Mutating a minibinder against a DUF6314 protein

The target is a DUF6314 domain-containing protein from Planctomycetia.

Target sequence: MDTNYNLITLWQRLSAVNSLSFESTSKTDASGWSGEGRGQVVVETRDATTILFHELGQWQQNGGKQLAFSNVYRWTALHEVDGLRLEHLRFGSEQPVYLFDLRQNGEATWLSVEPHVCRQDLYAAVMTLTVDELQLRWTIEGPGKDECIDYVYY

Starting binder sequence: MKLRKKYEVGYDDDLGPVAAIAYDVDEDGNETVVASIWFSMYTPDYIEEVSEEEYERVVKDLEESQ

A model of the two together, with the target as the first chain:
């Protein structure tokens, strides 16, 4: 069986997501933002090339508090380049926060093309598609931040 | 059976508020989170205790951005 995934397959897998878990790890101990999250994803199809991820869940800080989290992400299929665009709707759909585009690099891997720059922090992502899961690893690097967030969408 | 309320906001240096947290605080000082909203990709650069009025304003802002 072909293990080469393409954008069409990736889009189908994104559109079928209903759940997430993640593990956040902060190497700067003093931050205290290490923990594990679990939640639900409601996928909203806007048109043939646009879907929204409505994420809600709970995050458990290692040895600490439990917080509710939420996100609304907008995924846009970029068929001309076999890529994806990712935006966070922090300020609503009229003022999206562009994060990065992703391009396929390998049989099952998609990489952020340029890091998202938030002042002095660099956000990058690696997406990996497997038979059962869609994995998304965030890395955040900057003064006072050295973090990795491992998402699994399923 | 009387619980005190405590409110915090987490700030990103560039984006401003990215998290808001409300607590019940018992007579022994134990804090239990009773409400929160957090954009989990944005780890706060710092957290401050705020008034209820400021907490409510931040929550409204964060909810309206979704």
């Amino acid at each position: 069986m072909d293990t080469n995934y393409n954008l069409i397959t990736l889009w189908q897998r994104l559109s079928a997501v209903n759940s997430l878990s993640f593990e956040s790890t902060s190497k700067t101990d003093a931050s205290g933002w290490s923990g594990e999250g679990r939640g639900q994803v409601v996928v909203e199809t806007r048109d043939a090339t646009t879907i929204l991820f409505h994420e809600l869940g709970q995050w458990q800080q290692n040895g600490g508090k439990q917080l509710a989290f939420s996100n609304v992400y907008r995924w846009t299929a970029l068929h001309e380049v076999d890529g994806l665009r990712l935006e966070h709707l922090r300020f609503g759909s009229e003022q999206p926060v562009y994060l990065f585009d992703l391009r396929q690099n390998g049989e099952a891997t998609w990489l952020s093309v340029e890091p998202h720059v938030c002042r002095q922090d660099l956000y990058a992502a690696v997406m990996t598609l497997t038979v059962d899961e869609l994995q998304l690893r965030w890395t955040i690097e900057g003064p006072g931040k050295d973090e990795c967030i491992d998402y699994v969408y399923y | 059976m009387k619980l005190r309320k405590k409110y915090e906001v987490g700030y990103d240096d560039d984006l401003g508020p990215v998290a808001a947290i409300a607590y019940d605080v018992d007579e022994d000082g134990n804090e239990t989170v009773v409400a929160s909203i957090w954009f989990s990709m944005y780890t706060p650069d710092y957290i401050e205790e705020v008034s209820e009025e400021e907490y409510e304003r931040v929550v409204k802002d964060l909810e309206e951005s979704q």

All structures and binding outcomes here are computed, not measured.

1. Q: Binder Met41 packs on target His88, Leu99 and Trp138, Tyr42 on target Tyr123, and Leu62 grazes target Arg90. True or false: M41P, Y42F and L62M together are predicted to favor binding. A: True, and all three are kept. Pro41 meets target Trp138 and Ile149, Phe42 takes over His88 and Leu99 while keeping Tyr123, and Met62 makes no lasting contact. The loop probably fits this hydrophobic patch better, though no single mutation can be credited.

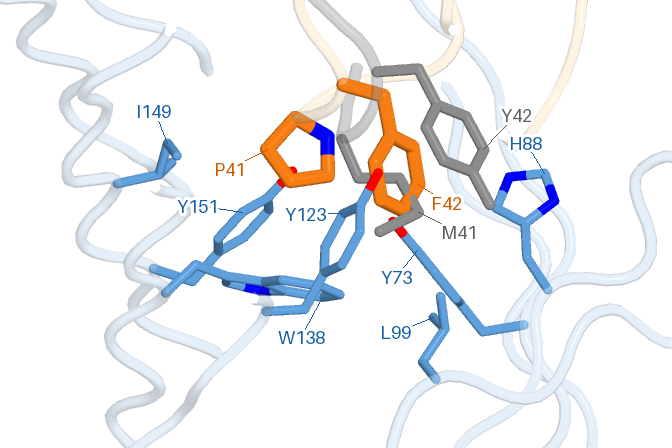
M41P and Y42F near target His88, Leu99, Tyr123 and Trp138, with old side chains gray, new ones orange and target residues blue. The close-ups each come from a single predicted structure, whose polar contacts are dashed; the description keeps to bonds found in a majority of the models.

2. Q: Binder Tyr23 packs against and hydrogen-bonds to target Lys65. Is Y23R predicted to bind more tightly or more loosely than the best design so far? A: More loosely. The mutant cannot be placed reliably, perhaps because arginine brings positive charge beside the lysine.

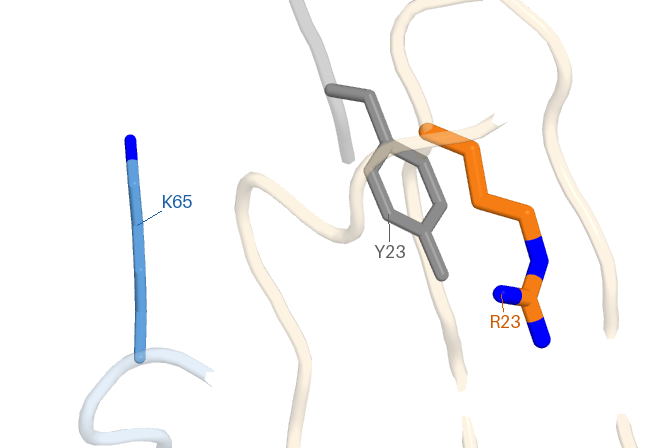
Y23R beside target Lys65.

3. Q: Binder Phe42 lies on target His88, Leu99 and Tyr123, and Ser65 hydrogen-bonds to the backbone of target Arg90 and Gly92. How do F42D and S65K affect predicted binding? A: Negatively. Asp42 forms a salt bridge with Arg90, and binder Lys65 trades the hydrogen bonds for packing on target Arg90 and Phe91. The new bridge probably cannot repay the lost ring and bonds.

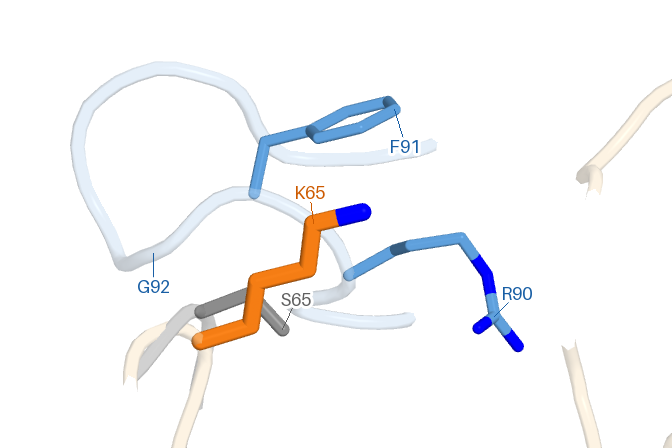
S65K near target Arg90, Phe91 and Gly92.

4. Q: Binder Ser36 touches target Leu67 and hydrogen-bonds to the backbone of target Ala68. Does S36R do anything to predicted binding? A: Yes, it weakens it. No dependable complex emerges. Arginine may be too long for a spot where binder and target strands meet.

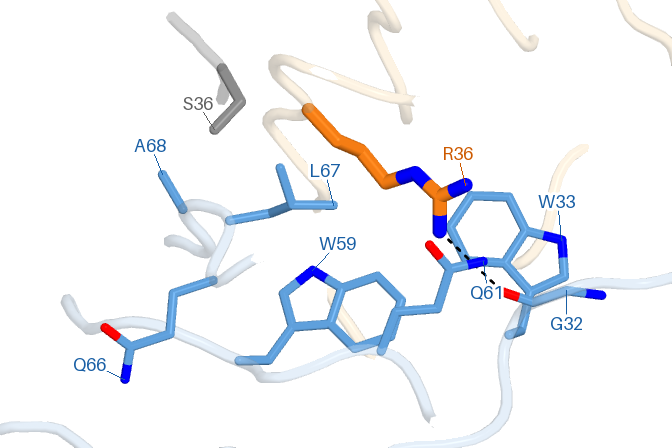
S36R near target Leu67 and Ala68.

5. Q: Binder Ile21 rests on target Leu67, and Ile47 just brushes target Trp33. Is the mutant with I21R and I47Y a predicted downgrade? A: Yes, a downgrade. Arg21 reaches Trp33 and the backbone of target Ser31, while Tyr47 hydrogen-bonds to Trp33. Giving up the hydrophobic contact with Leu67 may outweigh these gains.

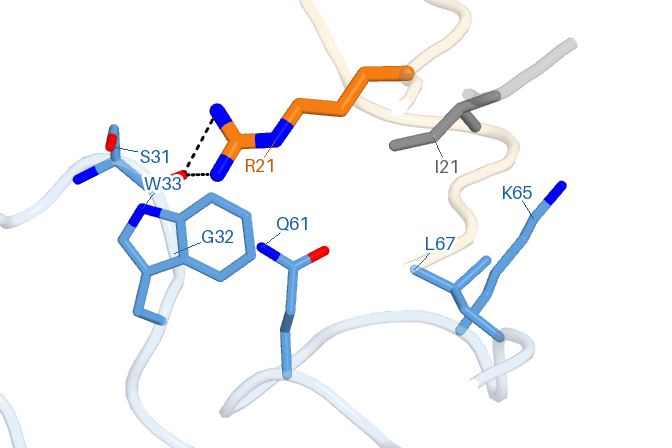
I21R near target Ser31, Trp33 and Leu67.

6. Q: Binder Ile21 sits on target Leu67, and Gln66 hydrogen-bonds to target Ser70 and Val72 while packing on Asn71 and Val72. Pick the word for predicted binding with I21E and Q66H: stronger or weaker? A: Weaker. Glu21 keeps Leu67 and forms a salt bridge with target Lys65, but His66 retains only the Val72 packing. The lost hydrogen bonds or the charge beside Leu67 could be responsible.

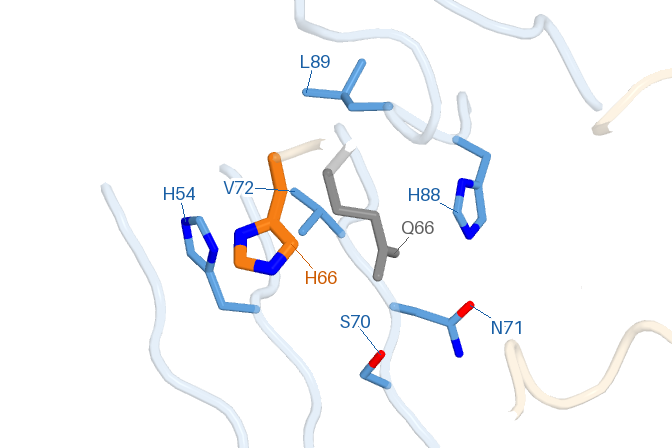
Q66H near target Ser70, Asn71 and Val72.

7. Q: Binder Ile21 and Tyr23 touch target Leu67 and Lys65, respectively. True or false: I21S with Y23W is predicted to favor binding. A: False; it is expected to disfavor binding. The binder's placement becomes uncertain. Serine offers Leu67 little nonpolar surface and tryptophan lacks tyrosine's hydroxyl, so either may contribute.

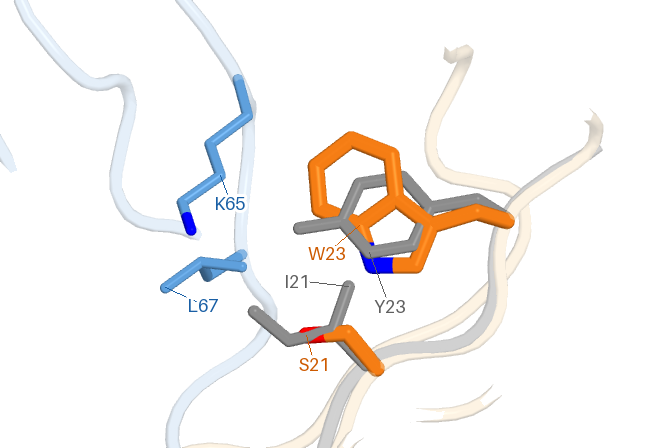
Y23W and I21S beside target Lys65 and Leu67.

8. Q: The backbone of binder Pro17 hydrogen-bonds to target Arg90, Phe39 packs on target His88 and Arg90, and Ile47 skims target Trp33. With P17Y, F39W and I47W, is modelled binding tighter or looser? A: Looser. Trp39 keeps the same partners and Trp47 packs on Trp33, but Tyr17 hardly reaches Arg90. The larger rings apparently fail to offset the lost backbone bond.

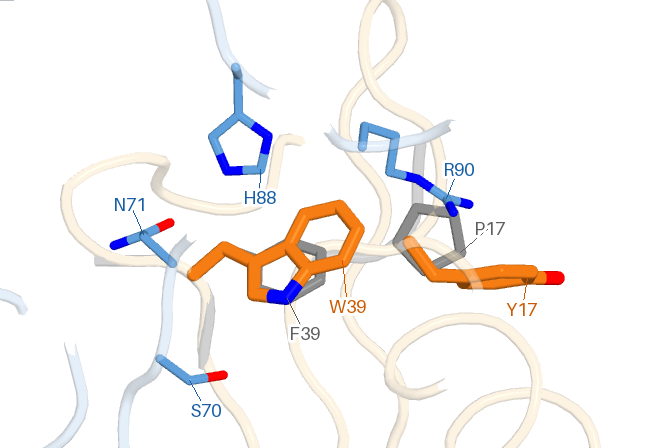
F39W and P17Y near target His88 and Arg90.

9. Q: Binder Leu15 makes a backbone hydrogen bond to target Arg90, and Ser36 contacts target Leu67 and Ala68. How do L15E and S36Y affect predicted binding? A: Very negatively. The model finds no trustworthy arrangement. Crowding at position 36 would fit the S36R result, though replacing a hydrophobic leucine with a charge may also hurt.

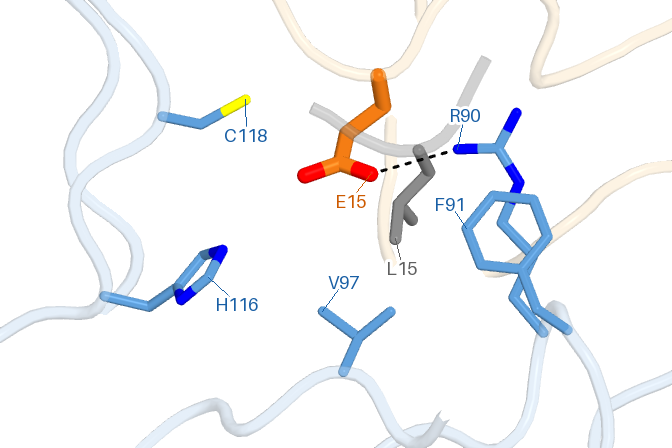
L15E near target Arg90, Phe91 and Val97.

10. Q: Binder Thr43 packs on target Trp33 and bonds through its backbone to target Lys145. Binder Asp45 forms a salt bridge with that lysine but lies near target Asp121. Do T43I and D45N do anything to predicted binding? A: Yes, they strengthen it, and both are kept. Ile43 adds packing on Lys145 and a backbone bond to target Tyr123, while Asn45 hydrogen-bonds to Asp121. Extra nonpolar contact and relief from like-charge repulsion are both plausible reasons.

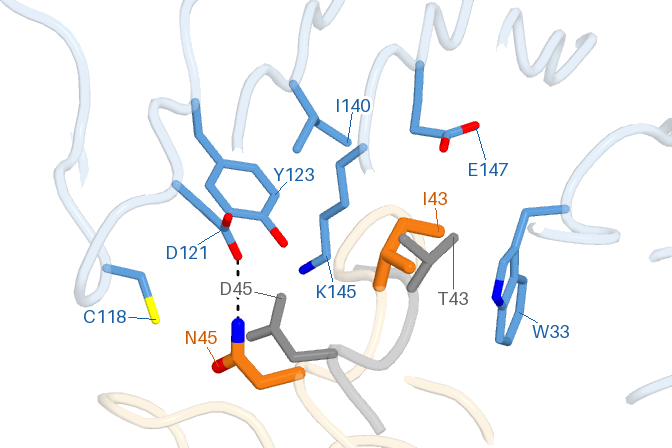
T43I and D45N near target Trp33, Asp121, Tyr123 and Lys145.

11. Q: Binder Leu15 now packs on target His88, Arg90 and Val97. Should L15I be considered a downgrade in predicted binding? A: Yes, a downgrade. Ile15 keeps the backbone bond to Arg90 but none of that packing. Branching closer to the backbone probably suits this site less well.

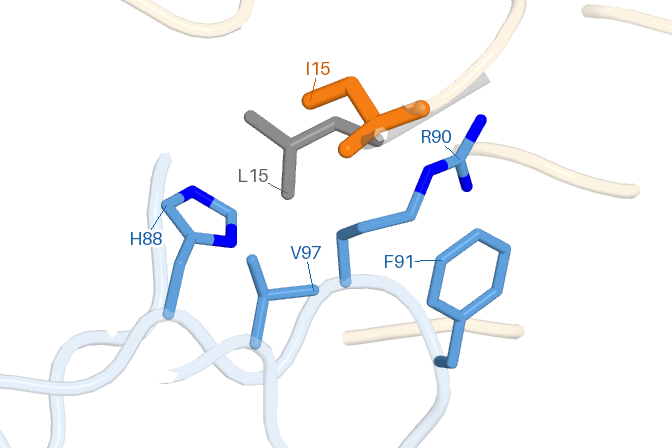
L15I near target His88, Arg90 and Val97.

12. Q: Binder Asp13 and Asp61 form salt bridges with target Arg119 and Arg90, respectively, and Phe42 nestles among target Tyr73, His88, Leu99, Tyr123 and Trp138. With D13E, F42I and D61Q, is predicted binding stronger or weaker? A: Much weaker. Glu13 preserves its bridge, Gln61 has no consistent partner, and Ile42 makes only glancing contacts. As with F42D, losing the ring is a likely cause, though neither mutant isolates it.

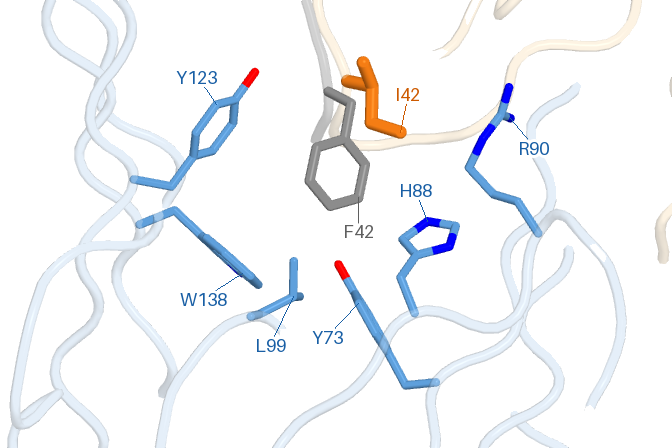
F42I among target Tyr73, His88, Leu99, Tyr123 and Trp138.

13. Q: Binder Ser40 touches target Phe22 and Phe69 and hydrogen-bonds to target Asn71, Tyr73 and Tyr151. True or false: S40L is predicted to favor binding. A: True, and it is kept. Leu40 stays on both phenylalanines and makes backbone bonds to target Asn71 and His88. Better filling of this aromatic site probably outweighs the lost hydroxyl bonds.

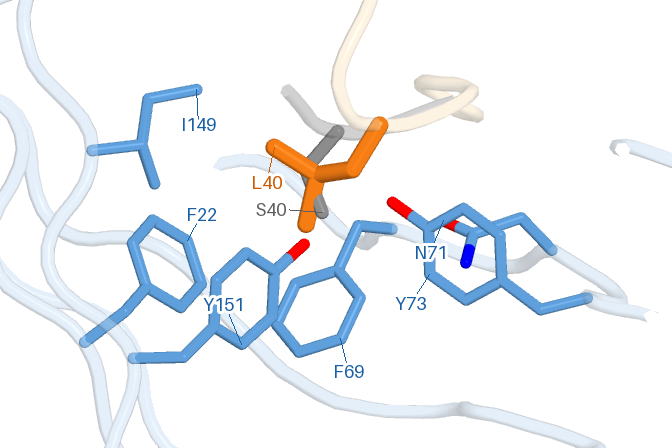
S40L near target Phe22, Phe69, Asn71 and Tyr151.

14. Q: Binder Phe39 packs on target Ser70, His88 and Arg90, and Asp61 forms a salt bridge with Arg90. Are F39Q and D61E predicted to tighten or loosen binding? A: Tighten it, so both are kept. Gln39 hydrogen-bonds to Arg90, binder Leu15 regains a backbone bond to it, and Glu61 makes no persistent contact. A polar partner at 39 may suit the arginine better than a ring, but the two effects cannot be separated.

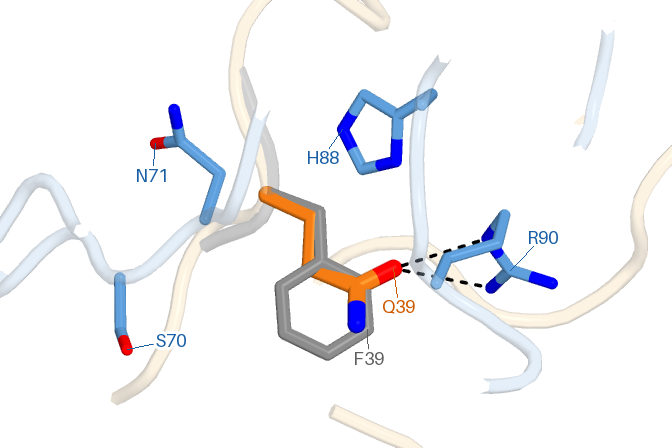
F39Q near target Ser70, His88 and Arg90.

15. Q: Binder Tyr23 hydrogen-bonds to target Lys65, and Ile43 packs on target Trp33, Lys145 and Glu147. How do Y23E and I43W affect predicted binding? A: Negatively. Glu23 forms a salt bridge with Lys65, and Trp43 additionally reaches target Ser24 and Ile149. These gains do not explain the decline, though binder Asp12 and Leu15 both lose touch with target Cys118.

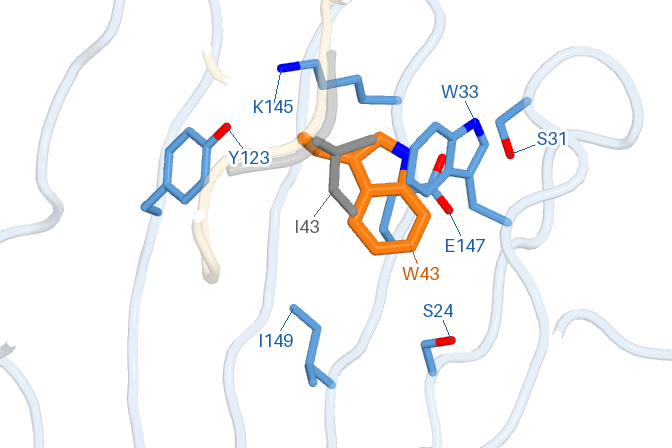
I43W near target Ser24, Trp33, Lys145 and Ile149.

16. Q: Binder Asp14 rests on target Cys118, and Pro44 on target Trp33. Do D14N and P44E do anything to predicted binding? A: Yes, they weaken it. Both new residues keep those partners, but binder Asp12 leaves Cys118 and Asp13 loses a backbone bond to target Arg119. The loops may shift, but the cause is unclear.

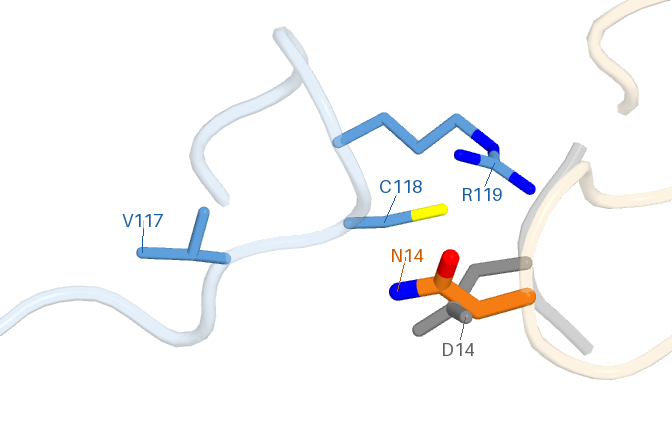
D14N near target Val117, Cys118 and Arg119.

The best design overall comes from mutant 14 and is predicted to bind far better than the start, with a confidently modelled interface. It carries F39Q, L40 in place of serine (S40L), M41P, Y42F, T43I, D45N, D61E and L62M.

Final binder sequence: MKLRKKYEVGYDDDLGPVAAIAYDVDEDGNETVVASIWQLPFIPNYIEEVSEEEYERVVKEMEESQ

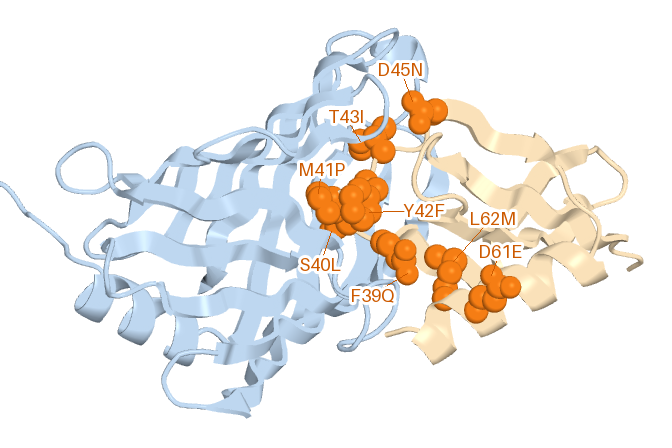
The final complex, with the target pale blue, the binder pale orange and the mutated side chains as orange spheres.

The predictions favor a binder strand paired with target Ala68 and Ser70, followed by a hydrophobic loop. On the strand, binder Trp38, never mutated, packs among target Phe22, Trp33, Trp59 and Phe69, while position 36 seems to need a small residue. In the loop, they favor leucine at 40 against target Phe22 and Phe69, proline at 41 against target Trp138, phenylalanine at 42 against target His88, Leu99 and Tyr123, and isoleucine at 43 against target Trp33.

Around this core, they favor neutral hydrogen-bonding residues in the binder: Gln39 for target Arg90, Asn45 for target Asp121 and Tyr23 for target Lys65. Binder Leu15 and Ile21 are best retained for packing on target Val97 and Leu67, respectively. Of the substitutions kept, only S40L is tested alone, so the others are supported as combinations.

The predictions argue against bulk at binder position 36, positive charge at 23 and losing the ring at 42. Mutants that introduce tryptophans, or salt bridges at 21, 23 or 42, all fare worse, so added contacts alone are a poor guide.